The target is the endoribonuclease YbeY from Bacillota: MNILFDNRQNEIEIDENIIELIKKSILEVIKSEKLDENIMVSVSFVDDEEIQELNKNFRGVDSSTDVLSFPIDDEFQIEERILGDVVINTKRVIEQAQEFRHSNEREMSYLTVHSVLHLLGYDHIEEEDRLIMRSKEKIIMDNLKIYR

The starting binder is a nanobody, numbered sequentially along its chain: EVQLLESGGGEVQPGGSLRLSCAASGFTFSIYYMSWYRQAPGKQREWVSTIFTNGRTLYAESVKGRFTISRDNAKNTLYLQMSSLRAEDTAVYYCAAGLGFALFALKQPEEGYDYWGQGTLVTVKP

Folding the sequences together gives this model.
């Protein structure tokens, strides 16, 4: 499993503990989906302003969001399955952790799980799809055992 | 002023070897993922290889086992060691540098790379 990290913000210190948590979160998604661990994914940490610019430039939506996912639908002729890029807004991590009364670490793990499920093709546009995705998120988060 | 300058191209017999270099200046080389692309006459530009900031490498299947990408951050230089060269490897080879969203860049090179070199020609004789 190959995970590329890119820290472009200073609102949350991205230390080894957070890096290992994100790796564990991604691995748990892969295990829960019964996929081969020979995958590649990138995780970028950005601030609110940068994710708004990304959302505008690549999605045509001039607003901030908590995460963006950039899946790769075309398969490269390589051994690893390339999932795509995950972009995490650390300002929203802090705000949502406070709102939901749990740690920044737990919120970051949740957003990672949510985003990787999107890279794998799950969505929450239709109610039926939303229920499936929420159920998978719950199982994965329960297995991670991050309680606060 | 940012510069990416490729060198090492030339003519080679089939089965031969060449080493391409890409000298970088004007930016912090060590934090950029670096790629090689190539464009044969009359064809679209195609991805060859990428080296990420953590040292991991990816190769197009057409060059895997024959080409080796590497970087020397102390010299701000990207390399492509090419061996067992074939006629279909004839192309202009370009280096490219990107920051963030490395996997997106593989699919959308016009938007995923910040800097491109001018290219160096590799000709594998028939």
């Amino acid at each position: 499993m190959n995970i590329l990290f890119d820290n472009r913000q200073n609102e949350i210190e991205i230390d080894e503990n957070i890096i290992e948590l994100i790796k564990k979160s991604i691995l748990e998604v892969i295990k829960s989906e019964k996929l081969d661990e020979n995958i590649m994914v990138s995780v970028s940490f950005v601030d609110d302003e940068e994710i708004q610019e990304l959302n505008k430039n690549f999605r045509g939506v001039d607003s901030s969001t908590d995460v963006l996912s950039f899946p790769i639908d075309d398969e490269f002729q390589i051994e690893e399955r390339i999932l795509g890029d995950v972009v995490i807004n650390t300002k929203r991590v802090i705000e949502q952790a406070q709102e939901f009364r749990h740690s920044n670490e737990r919120e970051m793990s949740y957003l990672t799980v949510h985003s990787v499920l999107h890279l794998l093709g799950y969505d929450h546009i239709e109610e039926e799809d939303r229920l499936i995705m929420r159920s998978k998120e719950k199982i994965i988060m329960d297995n991670l055992k991050i309680y606060r | 002023e940012v510069q990416l300058l490729e060198s090492g191209g030339g003519e080679v017999q089939p089965g031969g070897s060449l080493r391409l270099s890409c000298a970088a200046s004007g930016f912090t080389f060590s934090i950029y993922y670096m790629s090689w692309y190539r464009q044969a006459p009359g064809k679209q530009r195609e991805w060859v290889s990428t080296i990420f900031t953590n040292g991991r490498t990816l190769y197009a299947e057409s060059v895997k086992g024959r080409f080796t990408i590497s970087r020397d951050n102390a010299k701000n230089t990207l390399y492509l060691q090419m061996s067992s060269l074939r006629a279909e490897d004839t192309a202009v080879y370009y280096c490219a540098a990107g920051l963030g969203f490395a996997l997106f860049a593989l699919k959308q090179p016009e938007e995923g790379y910040d800097y491109w070199g001018q290219g160096t020609l590799v000709t594998v004789k028939p």

All structures and binding outcomes here are computed predictions, not measurements.

Problem: Is changing the binder's leucine 103 to phenylalanine, in CDR3, predicted to improve on the starting sequence?

Solution: Yes, an improvement. Phe103 keeps leucine's contacts with target Met40, Val41, Ser42, Ile82 and Gly84, and its backbone hydrogen bond to Asp85. It adds packing against target Leu4 and Asp85, so the larger ring probably covers these strands more fully. This variant becomes the parent sequence.

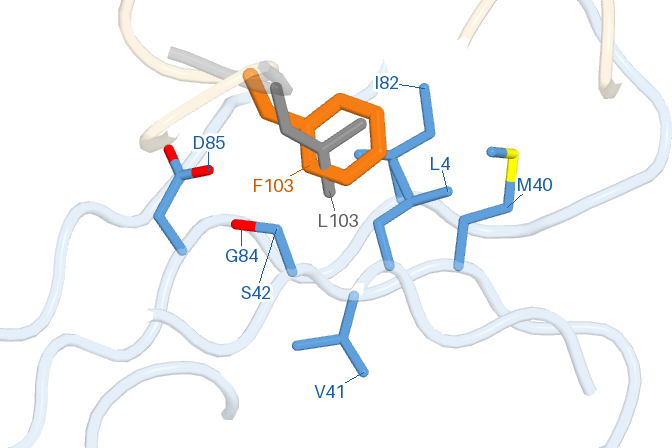
Leucine 103 (gray) to phenylalanine (orange), with target residues including Leu4, Met40 and Asp85 in blue. Only one of the repeated predictions is pictured each time, with dashes for its possible hydrogen bonds; only those that persist from model to model count as bonds in the text.

Problem: In what direction, if any, would arginine 56 to histidine, phenylalanine 101 to methionine and phenylalanine 103 to asparagine together move predicted binding?

Solution: Sharply downward, with no reliable pose. In the parent sequence, CDR2's Arg56 forms a salt bridge with target Glu80, while both CDR3 rings pack broadly. Losing those rings is a plausible cause, though no substitution is isolated.

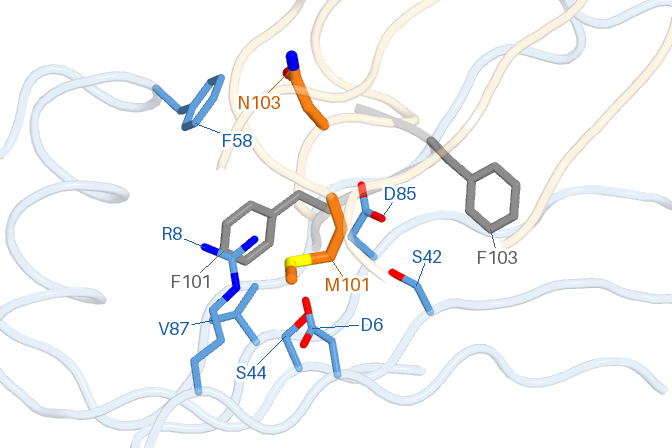
Phenylalanine 101 to methionine and phenylalanine 103 to asparagine, near target Arg8, Ser42 and Asp85.

Problem: Which way does predicted affinity move with asparagine 54 to glycine, leucine 58 to phenylalanine and leucine 106 to phenylalanine?

Solution: Far downward, and the binder cannot be placed with confidence. Beforehand, its Asn54 hydrogen-bonds to target Asn2, Leu58 touches target Met40, and Leu106 meets target Phe76. Either the missing amide or crowding by the new rings could be responsible.

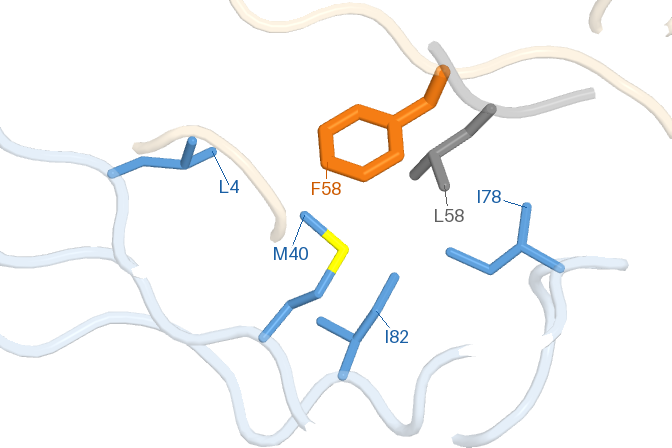
Leucine 58 to phenylalanine, near target Leu4, Met40, Ile78 and Ile82.

Problem: Is alanine 102 to leucine, in CDR3, expected to improve on the parent sequence?

Solution: No, a step backward. Leu102 retains the backbone hydrogen bond to target Asp85 and reaches target Met40, Val41 and Ser42. However, the binder's Phe103 loses target Leu4, Met40 and Val41, meeting Phe70 and Ile72 instead. The two neighbors appear to compete for one surface.

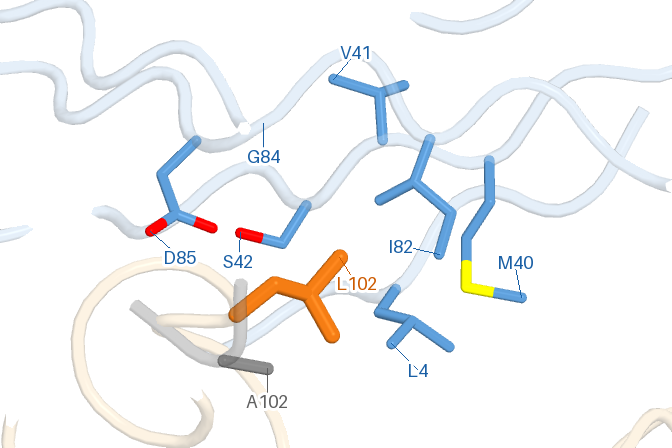
Alanine 102 to leucine, near target Met40, Val41 and Ser42.

Problem: In what direction, if any, would phenylalanine 101 to tyrosine move modelled binding?

Solution: Steeply downward, leaving no dependable pose. Phe101 nestles among target Arg8, Ser44, Val46, Leu54 and Val87. Tyrosine adds only a hydroxyl, which suggests that this site lacks either room or a hydrogen-bonding partner at the ring's tip.

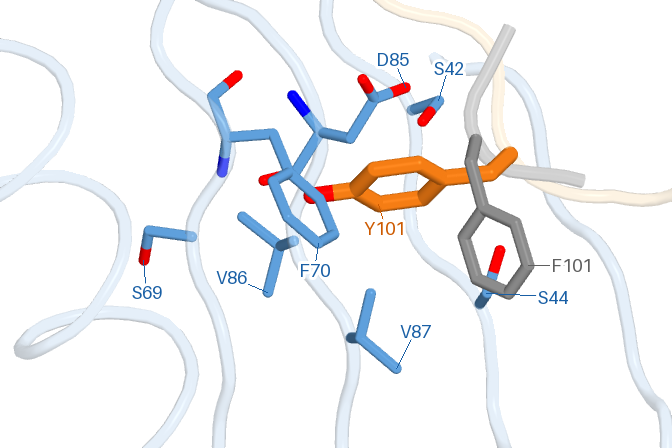
Phenylalanine 101 to tyrosine, overlaid on the parent's pose near target Ser44, Asp85 and Val87.

Problem: Which way does computed affinity move with phenylalanine 104 to leucine, in CDR3?

Solution: Upward. Leu104 preserves the packing against target Phe58 and Phe70 and the backbone hydrogen bond to Asp85. Elsewhere, binder Lys64 gains a salt bridge to target Glu79, Gly100 a backbone hydrogen bond to target Asp6, and Phe103 a contact with target Ile72. The smaller side chain may let the loop settle better. This substitution is carried forward.

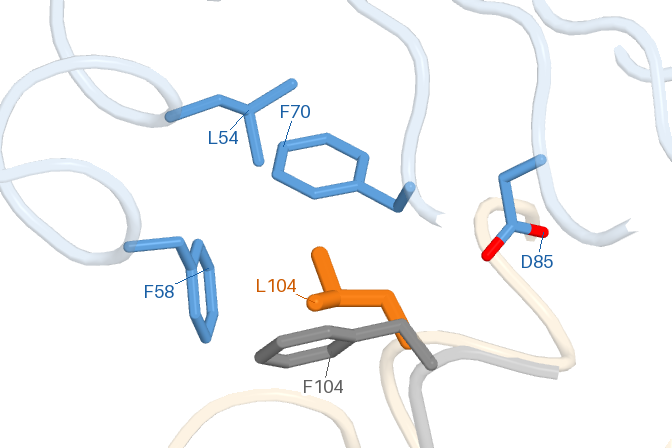
Phenylalanine 104 to leucine, near target Leu54, Phe58, Phe70 and Asp85.

Problem: Is a variant combining arginine 56 to tyrosine, leucine 58 to phenylalanine and phenylalanine 103 to leucine predicted to be an improvement?

Solution: No, a large step backward, with no trustworthy complex. It removes the charge that pairs with target Glu80, enlarges a side chain resting against target Ile78, and reverses the earlier gain at binder position 103. Their individual costs cannot be separated.

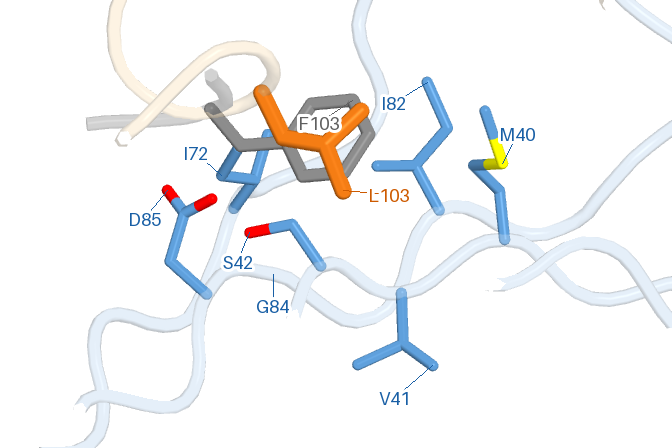
Phenylalanine 103 to leucine, near target Met40, Ile72 and Ile82.

Problem: With Leu104 now in the binder, in what direction, if any, would alanine 102 to leucine move predicted binding?

Solution: Far downward. Leu102 keeps its backbone bond to target Asp85 and touches target Leu4, but binder Phe103 again loses target Met40. The binder's Lys64 salt bridge and Leu99 backbone bond to target Arg8 also disappear. In both backgrounds, bulk here seems to disturb more than it adds.

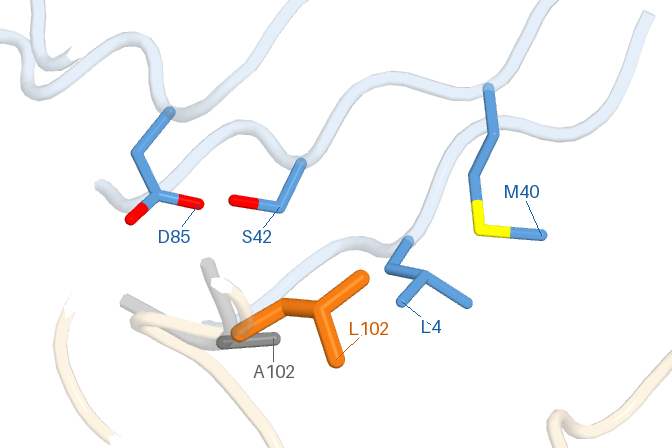
Alanine 102 to leucine, near target Leu4, Met40, Ser42 and Asp85.

Problem: Which way does expected affinity move with leucine 104 to tyrosine?

Solution: Downward. Tyr104 still contacts target Phe58, Phe70 and Asp85, but binder Gly100 loses its bond to target Asp6, and binder Glu111 leaves target Phe58. As with phenylalanine, a ring here may fit the surrounding loop less comfortably.

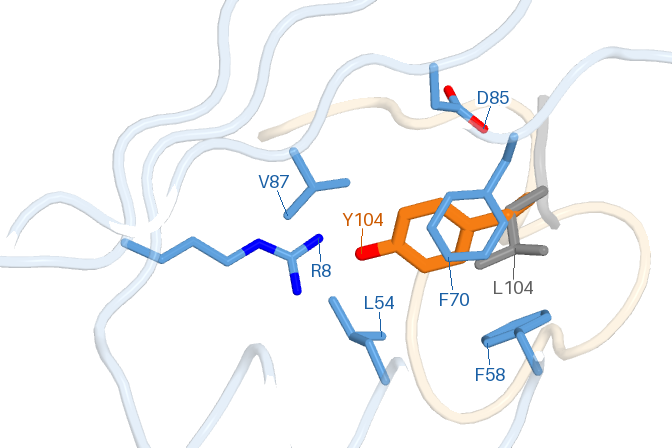
Leucine 104 to tyrosine, near target Phe58, Phe70 and Asp85.

Problem: Are threonine 53 to serine, arginine 56 to serine and glutamine 108 to glutamate together predicted to improve on the parent sequence?

Solution: Yes, an improvement. In CDR2, Ser56 trades the salt bridge with target Glu80 for a hydrogen bond to target Asn2, while position 53 makes no lasting contact either way. In CDR3, Glu108 lies against target Phe58 as glutamine does, and Gly100 loses its bond to target Asp6. These contacts do not clearly explain the gain, and no single substitution earns the credit. All three join the parent sequence.

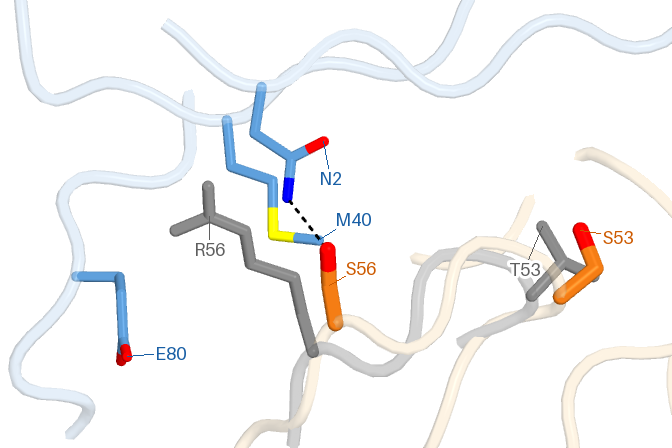
Arginine 56 to serine and threonine 53 to serine, with target Asn2, Met40 and Glu80.

Problem: In what direction, if any, would threonine 57 to arginine, in CDR2, move computed binding?

Solution: No direction; it stays about level. Thr57 only grazes target Glu80, and Arg57 finds no steady partner despite its positive charge. The parent sequence keeps threonine.

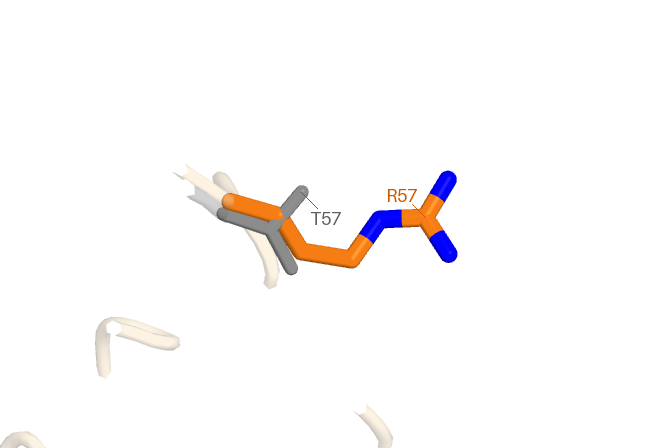
Threonine 57 to arginine, with no target residue close enough to draw.

Problem: Which way does predicted affinity move with leucine 99 to glutamate, glycine 100 to phenylalanine and phenylalanine 101 to glutamine?

Solution: Sharply downward, and no convincing pose emerges. In the parent sequence, Leu99 bonds through its backbone to target Arg8, and Gly100 skims target Asp6, Arg8 and Ser44. Added charge, added bulk and the loss of the binder's Phe101 ring could each disrupt this stretch of CDR3.

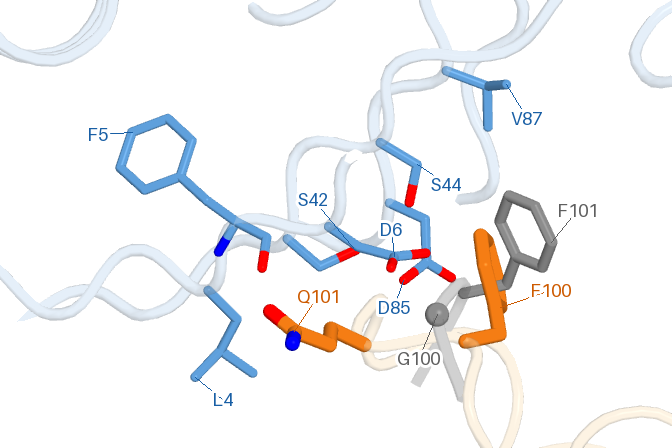
Phenylalanine 101 to glutamine and glycine 100 to phenylalanine, overlaid on the parent's pose near target Asp6, Ser44 and Val87.

Problem: Is leucine 58 to tyrosine, in the binder's CDR2, expected to be an improvement?

Solution: No, a large step backward. Leucine lies against target Met40, Glu80 and Ile82; tyrosine keeps Met40, reaches Ile78 and hydrogen-bonds to Glu80. Although binder Gly100 regains its bond to target Asp6, the Lys64 salt bridge breaks and Phe103 loses target Leu4. The larger side chain may shift the whole binder unfavorably.

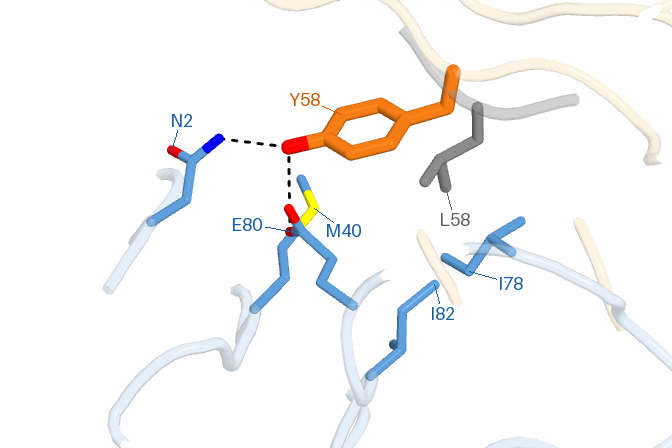
Leucine 58 to tyrosine, near target Met40, Ile78, Glu80 and Ile82.

Problem: In what direction, if any, would lysine 107 to leucine, in CDR3, move modelled binding?

Solution: Downward. Lys107 forms a salt bridge with Asp73 in a target loop. Leucine touches target Ile72 and Asp73 but has no charge to pair. The new packing and a restored bond from binder Gly100 to target Asp6 apparently cannot compensate.

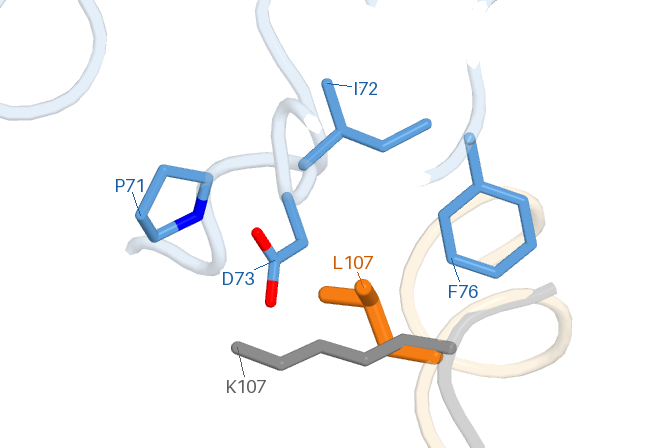
Lysine 107 to leucine, near target Pro71, Ile72, Asp73 and Phe76.

Problem: Which way does computed affinity move with leucine 104 to histidine?

Solution: Downward. His104 keeps target Phe58 and the backbone bond to Asp85 but loses target Phe70, while binder Glu108 loses target Phe58. A polar ring probably suits these two phenylalanines less well than leucine does.

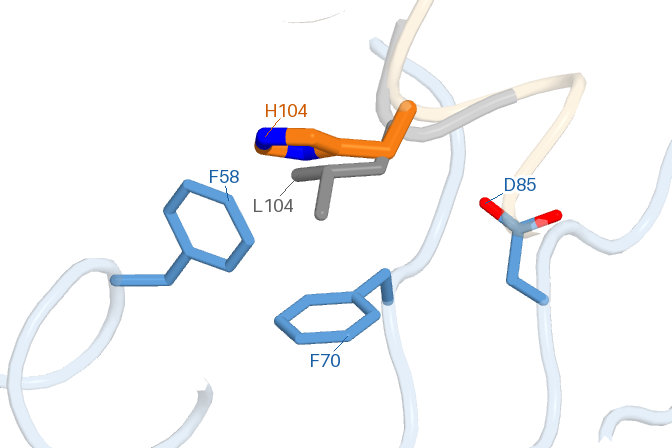
Leucine 104 to histidine, near target Phe58, Phe70 and Asp85.

The best design combines threonine 53 to serine, arginine 56 to serine, leucine 103 to phenylalanine, phenylalanine 104 to leucine and glutamine 108 to glutamate. Its interface is confidently modelled, and it is predicted to bind far better than the starting sequence: EVQLLESGGGEVQPGGSLRLSCAASGFTFSIYYMSWYRQAPGKQREWVSTIFSNGSTLYAESVKGRFTISRDNAKNTLYLQMSSLRAEDTAVYYCAAGLGFAFLALKEPEEGYDYWGQGTLVTVKP

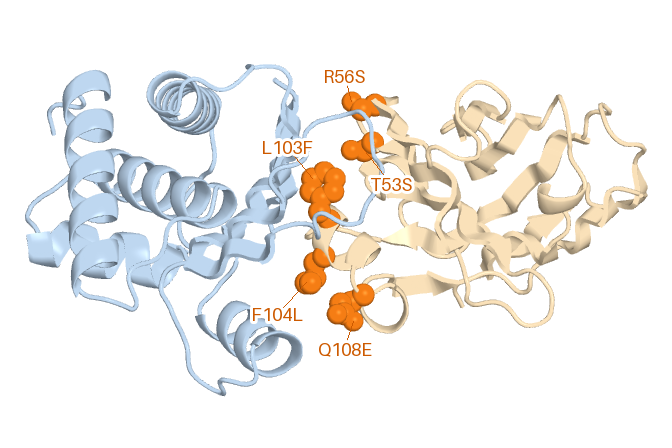
The final complex, with the target pale blue, the binder pale orange and the substituted side chains as orange spheres.

Against YbeY, the predictions favor a CDR3 whose backbone hydrogen-bonds to target Asp85 through positions 102 to 104, with closely fitted nonpolar side chains. They prefer phenylalanine at 101 against target Val46, Leu54 and Val87, a small alanine at 102, phenylalanine at 103 across the strands around target Met40, and leucine at 104 against target Phe58 and Phe70.

Around this core, they favor the binder's Leu58 and the pairing of its Lys107 with target Asp73. The best model also links framework Lys64 to target Glu79, and binder Asn54 and Ser56 to target Asn2, though none of these is tested alone. The predictions disfavor tyrosine at binder positions 58 and 101, leucine at 102 and 107, and aromatic rings at 104. A new contact seems worth little when it displaces those its neighbors already make.